# Mutations in a minibinder for an mRNA interferase

The binder covers a helix near the C-terminus of its target, an mRNA interferase, along with the tail that follows and a neighbouring loop. All structures and outcomes here reflect a computer model's view of the interface, not laboratory measurements.

Target sequence: MNVKRGDVFFADLSPVVGSEQGGTRPVLIIQNDIGNRFSPTVIIAAITAQIQKAKLPTHVEINAEKYGFERDSVILLEQVRTIDKSRLTDRITQLDHAVMEKVDGALMISLGLVKF

Starting binder: SLEDEKVREKAKKLLQKQLKVLEKLEDEERKENVRKTIEKYIRQIEEGVALKKLAAQISAIKQIFDYIGLLSPESEKAFDKVFDKTMERIAAQ

This is the structural model for those sequences.
Amino acid sequence: MNVKRGDVFFADLSPVVGSEQGGTRPVLIIQNDIGNRFSPTVIIAAITAQIQKAKLPTHVEINAEKYGFERDSVILLEQVRTIDKSRLTDRITQLDHAVMEKVDGALMISLGLVKF
Amino acid sequence: SLEDEKVREKAKKLLQKQLKVLEKLEDEERKENVRKTIEKYIRQIEEGVALKKLAAQISAIKQIFDYIGLLSPESEKAFDKVFDKTMERIAAQ
Repeated sequence: MNVKRGDVFFADLSPVVGSEQGGTRPVLIIQNDIGNRFSPTVIIAAITAQIQKAKLPTHVEINAEKYGFERDSVILLEQVRTIDKSRLTDRITQLDHAVMEKVDGALMISLGLVKF
Repeated sequence: SLEDEKVREKAKKLLQKQLKVLEKLEDEERKENVRKTIEKYIRQIEEGVALKKLAAQISAIKQIFDYIGLLSPESEKAFDKVFDKTMERIAAQ
């Protein structure tokens, strides 16, 4: 399976507990490409379709029209998970560099690399 | 390069302005935490931070200011302008 950082795949995230995002849904690959090439696992952030705008500093909006995504969505950088590659199904798209820099900013907040 | 340093200088001035805006925040603990982060980033900029890291720093601070309710339309435009210039320099390398 050819996986690159910035790819969006469908993945089966069940089972989950509590407030975790579950079910079959889009995920963003956030793992570095050395890991993506050689590891049986990948690190992902959950994506959800939203009518509302992003609500947390760990949320990054995806504008469907601008980036070729089917529906306006939000990347949830507080919903980071390591999953086996076998949970990935179809590749949907790849996010561009500018969006990934915003993802990097949100990851810094989510992972406590900045405080507020 | 000279062009990279110009972008770092613009980012530094932007963050220095945001330190003044931050004084409007009433939550003293949150204010102090954000202040320390901005001051750390300014020091890293003065030390020649890599442009990819700078772009992520600009985005993080913009998102924080939006979340705490201190991102005016004027400030949003300023963040976007510096972010876009930083991305132009990254693409040129």

The target's helix offers H97 through I109, its tail V114 through F116, and its loop K55 through P57. Mutations are always in the 93-residue binder, and each mutant is compared with the template, the best design so far.

## Mutant 1

Q: On binder helix 3, Q63 rests against target P57, and Y67 against target L56, P57 and F116. Is Q63W+Y67V favourable or unfavourable for binding?

A: Strongly unfavourable, in the prediction, and the starting template stays. No reliable bound arrangement emerges. Tryptophan may crowd the loop and valine may leave a gap, but their effects cannot be separated.

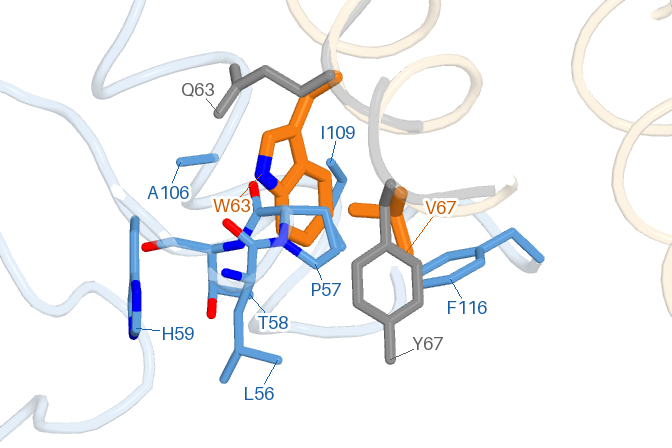
Q63W+Y67V is overlaid on the template's pose near target L56, P57 and F116, with old side chains gray, new ones orange and target residues blue. In every panel, a dashed line is a polar contact in that particular model; the text goes by what most predictions agree on, which may be fewer bonds.

## Mutant 2

Q: T37, on binder helix 2, touches target V114 and hydrogen-bonds to the backbone of K115. Does T37N tighten or loosen the modelled complex?

A: It tightens it greatly, and T37N enters the template. Asparagine keeps the same contacts, so these do not explain the gain. Its longer amide side chain may meet the tail's backbone with better geometry.

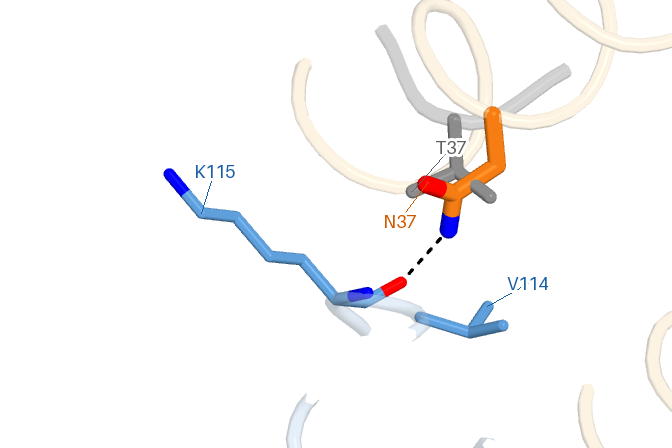
T37N is shown with target V114 and K115.

## Mutant 3

Q: F83, on binder helix 4, lies against target A98, E101 and K102. Suppose F83Y is introduced: what happens to binding?

A: It is predicted to weaken sharply, so F83 stays. Tyrosine still touches E101 and K102 and hydrogen-bonds to the backbone of A98. That bond may not repay the cost of fitting a hydroxyl here and stripping away its water.

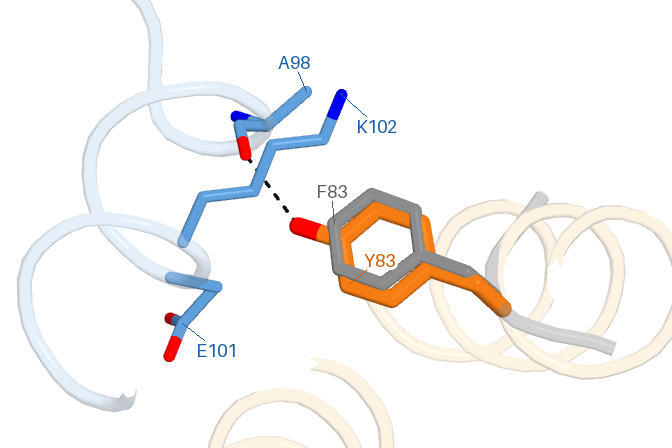
F83Y is shown with target A98, E101 and K102.

## Mutant 4

Q: Binder Y67 spans the target's loop and tail, touching L56, P57 and F116. Is Y67N favourable or unfavourable?

A: Highly unfavourable for predicted binding, and the template is unchanged. The binder cannot be placed with confidence. A small, polar amide probably cannot replace the broad ring lying across these nonpolar residues.

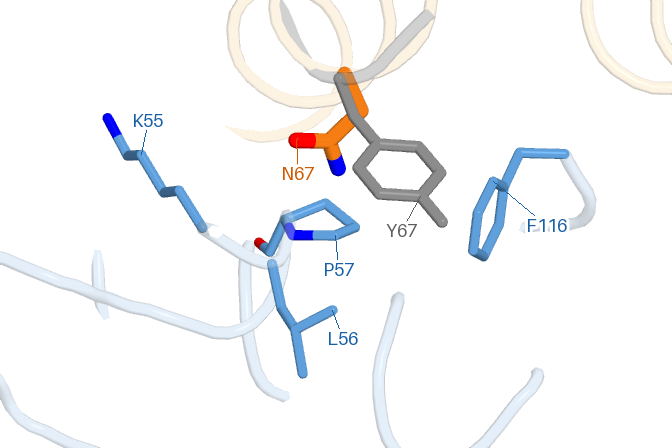
Y67N is overlaid on the template's pose beside target K55, L56, P57 and F116.

## Mutant 5

Q: I64, on binder helix 3, nestles against target I109 and F116. Does I64P tighten or loosen the computed complex?

A: It loosens it severely, so I64 remains. The bound position becomes uncertain. Proline lacks the backbone hydrogen that a helix needs, so it may distort helix 3 while also giving up hydrophobic contact.

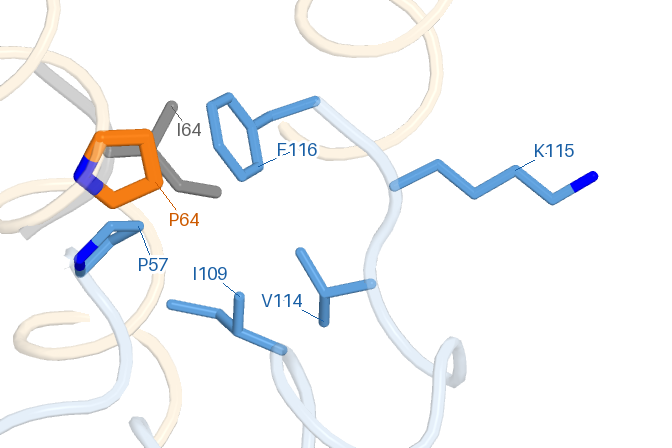
I64P appears with target P57, I109, V114, K115 and F116.

## Mutant 6

Q: Suppose Y67L replaces the binder ring that meets target L56, P57 and F116. What happens to binding?

A: It is expected to fall steeply, and Y67 is kept. No dependable complex is predicted. Leucine is hydrophobic and suits helices, which suggests that this site also needs tyrosine's reach or flat shape.

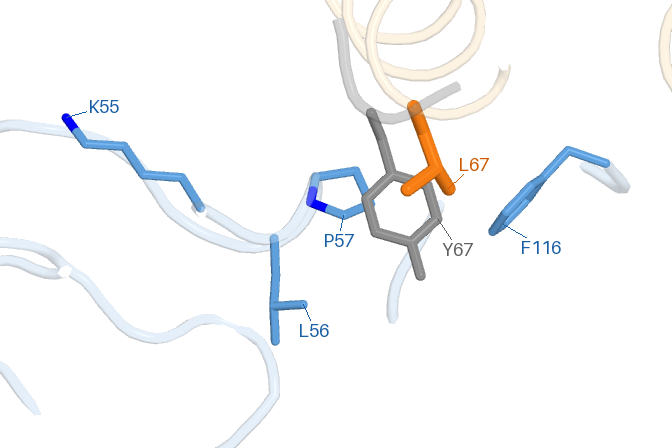
Y67L appears with target K55, L56, P57 and F116.

## Mutant 7

Q: Binder N33, on helix 2, touches target K115 and F116, while binder M87, on helix 4, touches target H97, A98 and E101. Is N33M+M87Y favourable or unfavourable?

A: Very unfavourable, as modelled, and neither mutation is kept. The placement is too uncertain to reveal new contacts. Losing a polar group by the tail, adding a rigid ring by the helix, or both could be responsible.

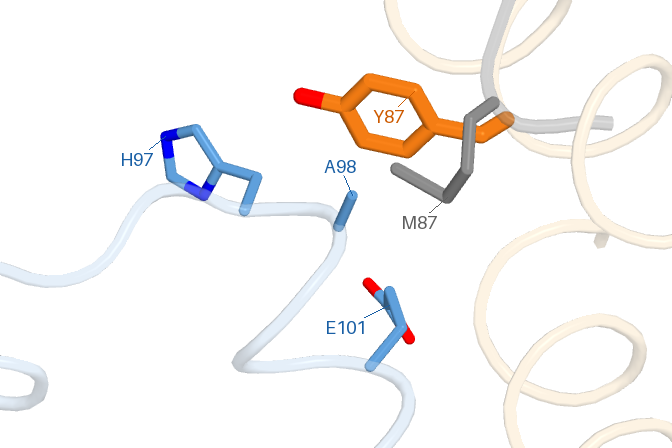
M87Y is drawn with target H97, A98 and E101.

## Mutant 8

Q: Binder N33 sits against K115 and F116 at the target's very end. In the model, does N33Y tighten or loosen the complex?

A: It loosens it greatly, so N33 stays. Tyrosine touches the same residues, leaving the loss unexplained by contacts. The ring may be too bulky to sit comfortably beside the tail.

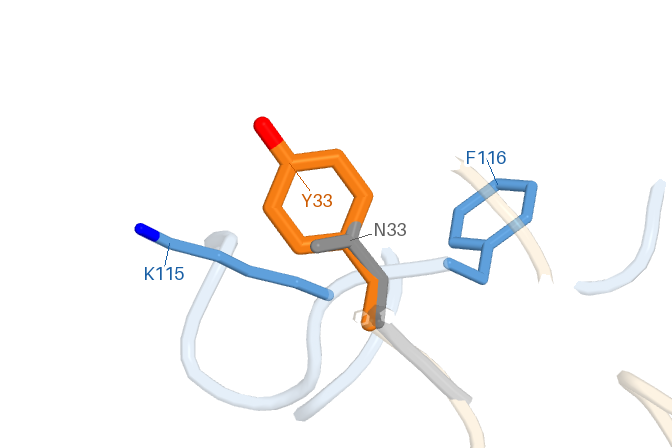
N33Y is drawn with target K115 and F116.

## Mutant 9

Q: On binder helix 3, S59 touches target K102, while Q63 touches target P57 and, in this template, hydrogen-bonds to the backbone of target H59. What happens to binding with S59W+Q63N?

A: It is predicted to weaken, and the template stands. W59 still meets K102, and N63 touches P57 and bonds to its backbone instead. Binder I64 gains target V114, while binder Y67 loses target L56. Bulky tryptophan may shift the helix, though neither mutation is tested alone.

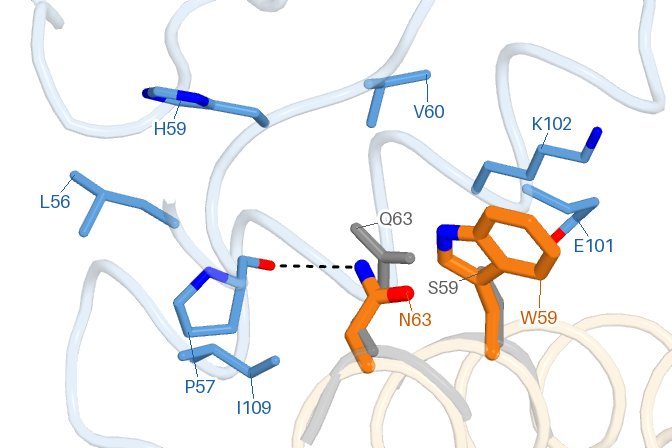
S59W+Q63N is shown with target residues including P57, H59 and K102.

## Mutant 10

Q: Binder N37 touches target V114 and bonds to the K115 backbone, and binder Y67 covers target L56, P57 and F116. Is N37I+Y67M favourable or unfavourable?

A: The prediction is heavily unfavourable, and both are dropped. No trustworthy binding mode appears. Isoleucine's side chain cannot hydrogen-bond and methionine has no ring, so either could weaken the hold on the tail.

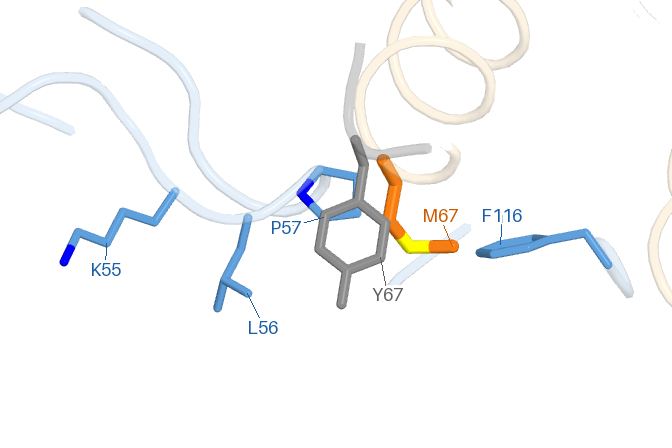
Y67M is shown with target K55, L56, P57 and F116.

## Mutant 11

Q: A55, on binder helix 3, contacts target E101. Does A55Y tighten or loosen the predicted complex?

A: It loosens it a great deal, so A55 remains. Tyrosine touches target E101 and D104 and hydrogen-bonds to the latter, and binder K62 forms a salt bridge with E101. However, binder A60 moves from target G105 to M108 and V114, and binder A56 and S59 lose target D104 and K102, respectively. The ring seems to push the helices out of their close fit.

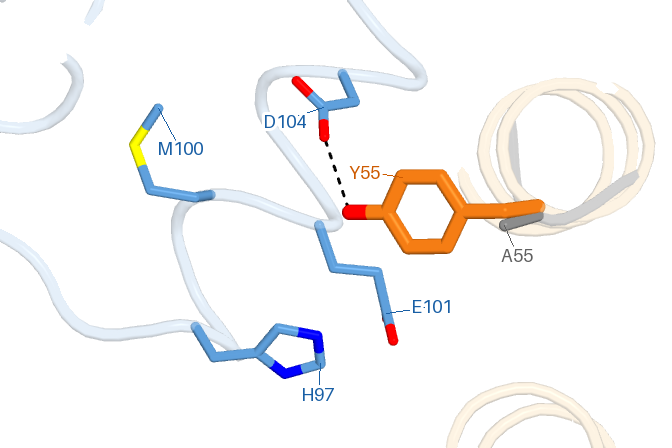
A55Y is shown with the old binder overlaid on the new pose, near target H97, M100, E101 and D104.

## Mutant 12

Q: Binder F83 leans on the target helix around A98 and K102. Suppose F83Q is introduced: how does binding respond?

A: Computed binding is far weaker, and F83 is retained. Glutamine only grazes target E101. Binder S59 also loses target K102, and binder Q63 loses target P57 and H59, suggesting that the phenyl ring helps seat the wider interface.

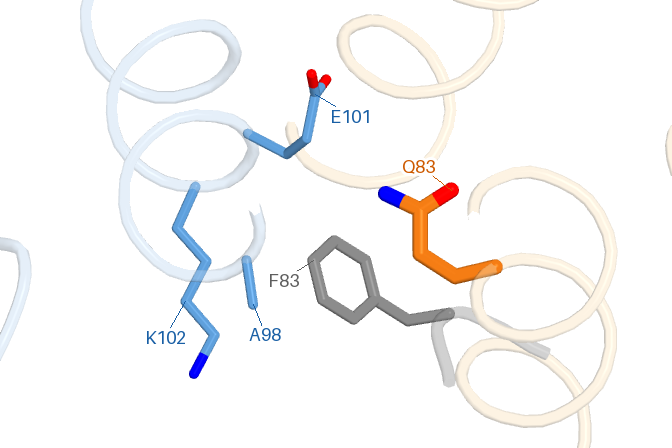
F83Q appears with target A98, E101 and K102.

## Mutant 13

Q: Binder M87 lies against target H97, A98 and E101. Is M87Q favourable or unfavourable?

A: Favourable for predicted binding, and M87Q joins the template. Glutamine keeps the A98 contact and hydrogen-bonds to H97 and E101. An amide of similar length to methionine probably suits these polar neighbours better.

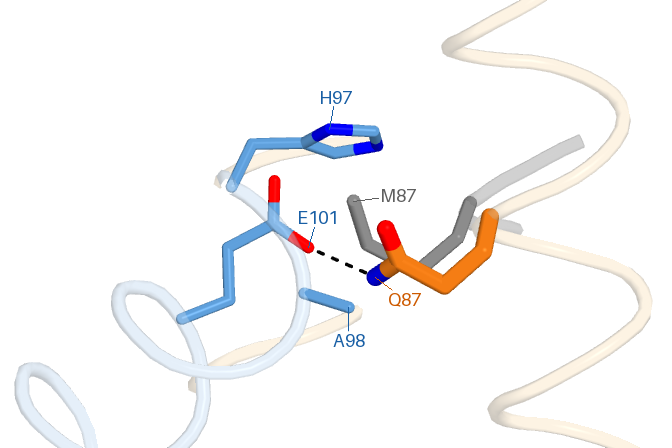
M87Q appears with target H97, A98 and E101.

## Mutant 14

Q: Y41, on binder helix 2, brushes target M108 and V114, while binder Q63 touches target P57 and bonds to the H59 backbone. Does Y41F+Q63N tighten or loosen the modelled complex?

A: It tightens it, and both mutations are carried forward. F41 just skims V114, and N63 touches P57 and hydrogen-bonds to its backbone. The shorter amide may fit the loop better, or removing the hydroxyl may help near nonpolar residues. Q63N also occurs in the poorer mutant 9, and neither mutation can take sole credit.

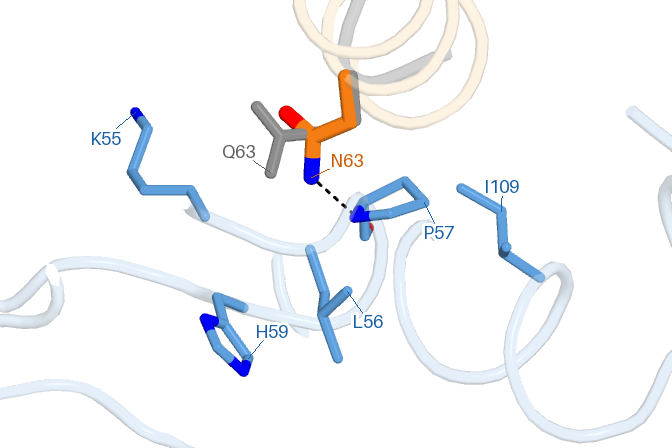
Q63N is drawn with target K55, L56, P57, H59 and I109.

## Mutant 15

Q: K52, on binder helix 3, scarcely reaches target H97 and E101. What happens to binding if K52R is introduced?

A: Little change is predicted, so K52 stays. Arginine touches both, hydrogen-bonding to H97 and forming a salt bridge with E101, and binder Q87 regains a bond to H97 that the template lacks. Competition from water and the cost of ordering a flexible side chain may cancel these gains.

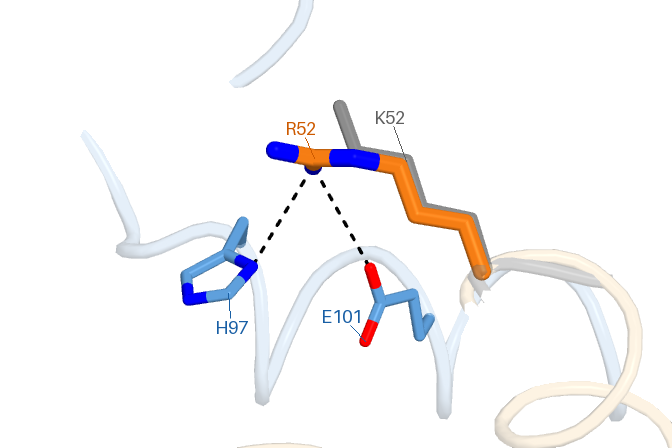
K52R is drawn with target H97 and E101.

## Mutant 16

Q: K81, on binder helix 4, makes no lasting contact with the target. Is K81E favourable or unfavourable?

A: Neither; it looks neutral in the model and is not adopted. Glutamate also stays clear of the target, probably explaining why reversing the charge matters so little.

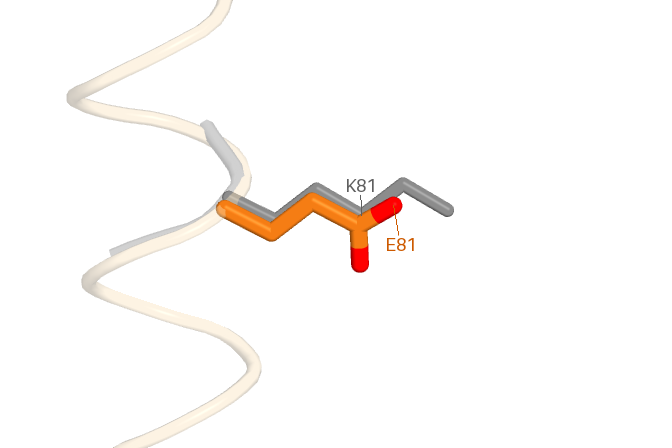
K81E is shown with no target residue near enough to draw.

## What the predictions favour

The best design carries T37N+Y41F+Q63N+M87Q. It ranks far above the start, and its interface, which includes a salt bridge from binder D66 to target K55, is predicted with confidence.

Final binder: SLEDEKVREKAKKLLQKQLKVLEKLEDEERKENVRKNIEKFIRQIEEGVALKKLAAQISAIKNIFDYIGLLSPESEKAFDKVFDKTQERIAAQ

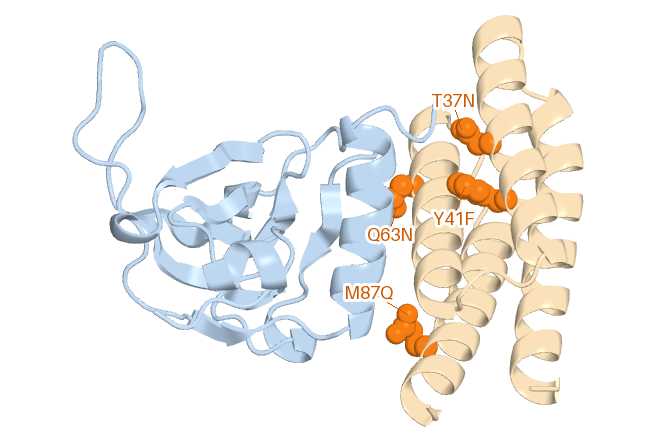
The final complex shows the target in pale blue and the binder in pale orange, with mutated side chains as orange spheres.

The predictions favour hydrophobic anchors on the binder: aromatic Y67 across target L56, P57 and F116, aliphatic I64 against target I109 and F116, and the plain phenyl ring of F83 against target A98 and K102. Around these, they favour hydrogen-bonding amides: N37 to the target's K115 backbone, Q87 to target E101 and, in company with F41, N63 to the target's P57 backbone.

They argue against bulky rings at binder positions 33, 55 and possibly 59, proline at 64, loss of the ring at 67, and polar groups at 83. Extra bonds alone do not ensure better predicted binding; they appear to help only where the close fit along the target's helix and tail is preserved.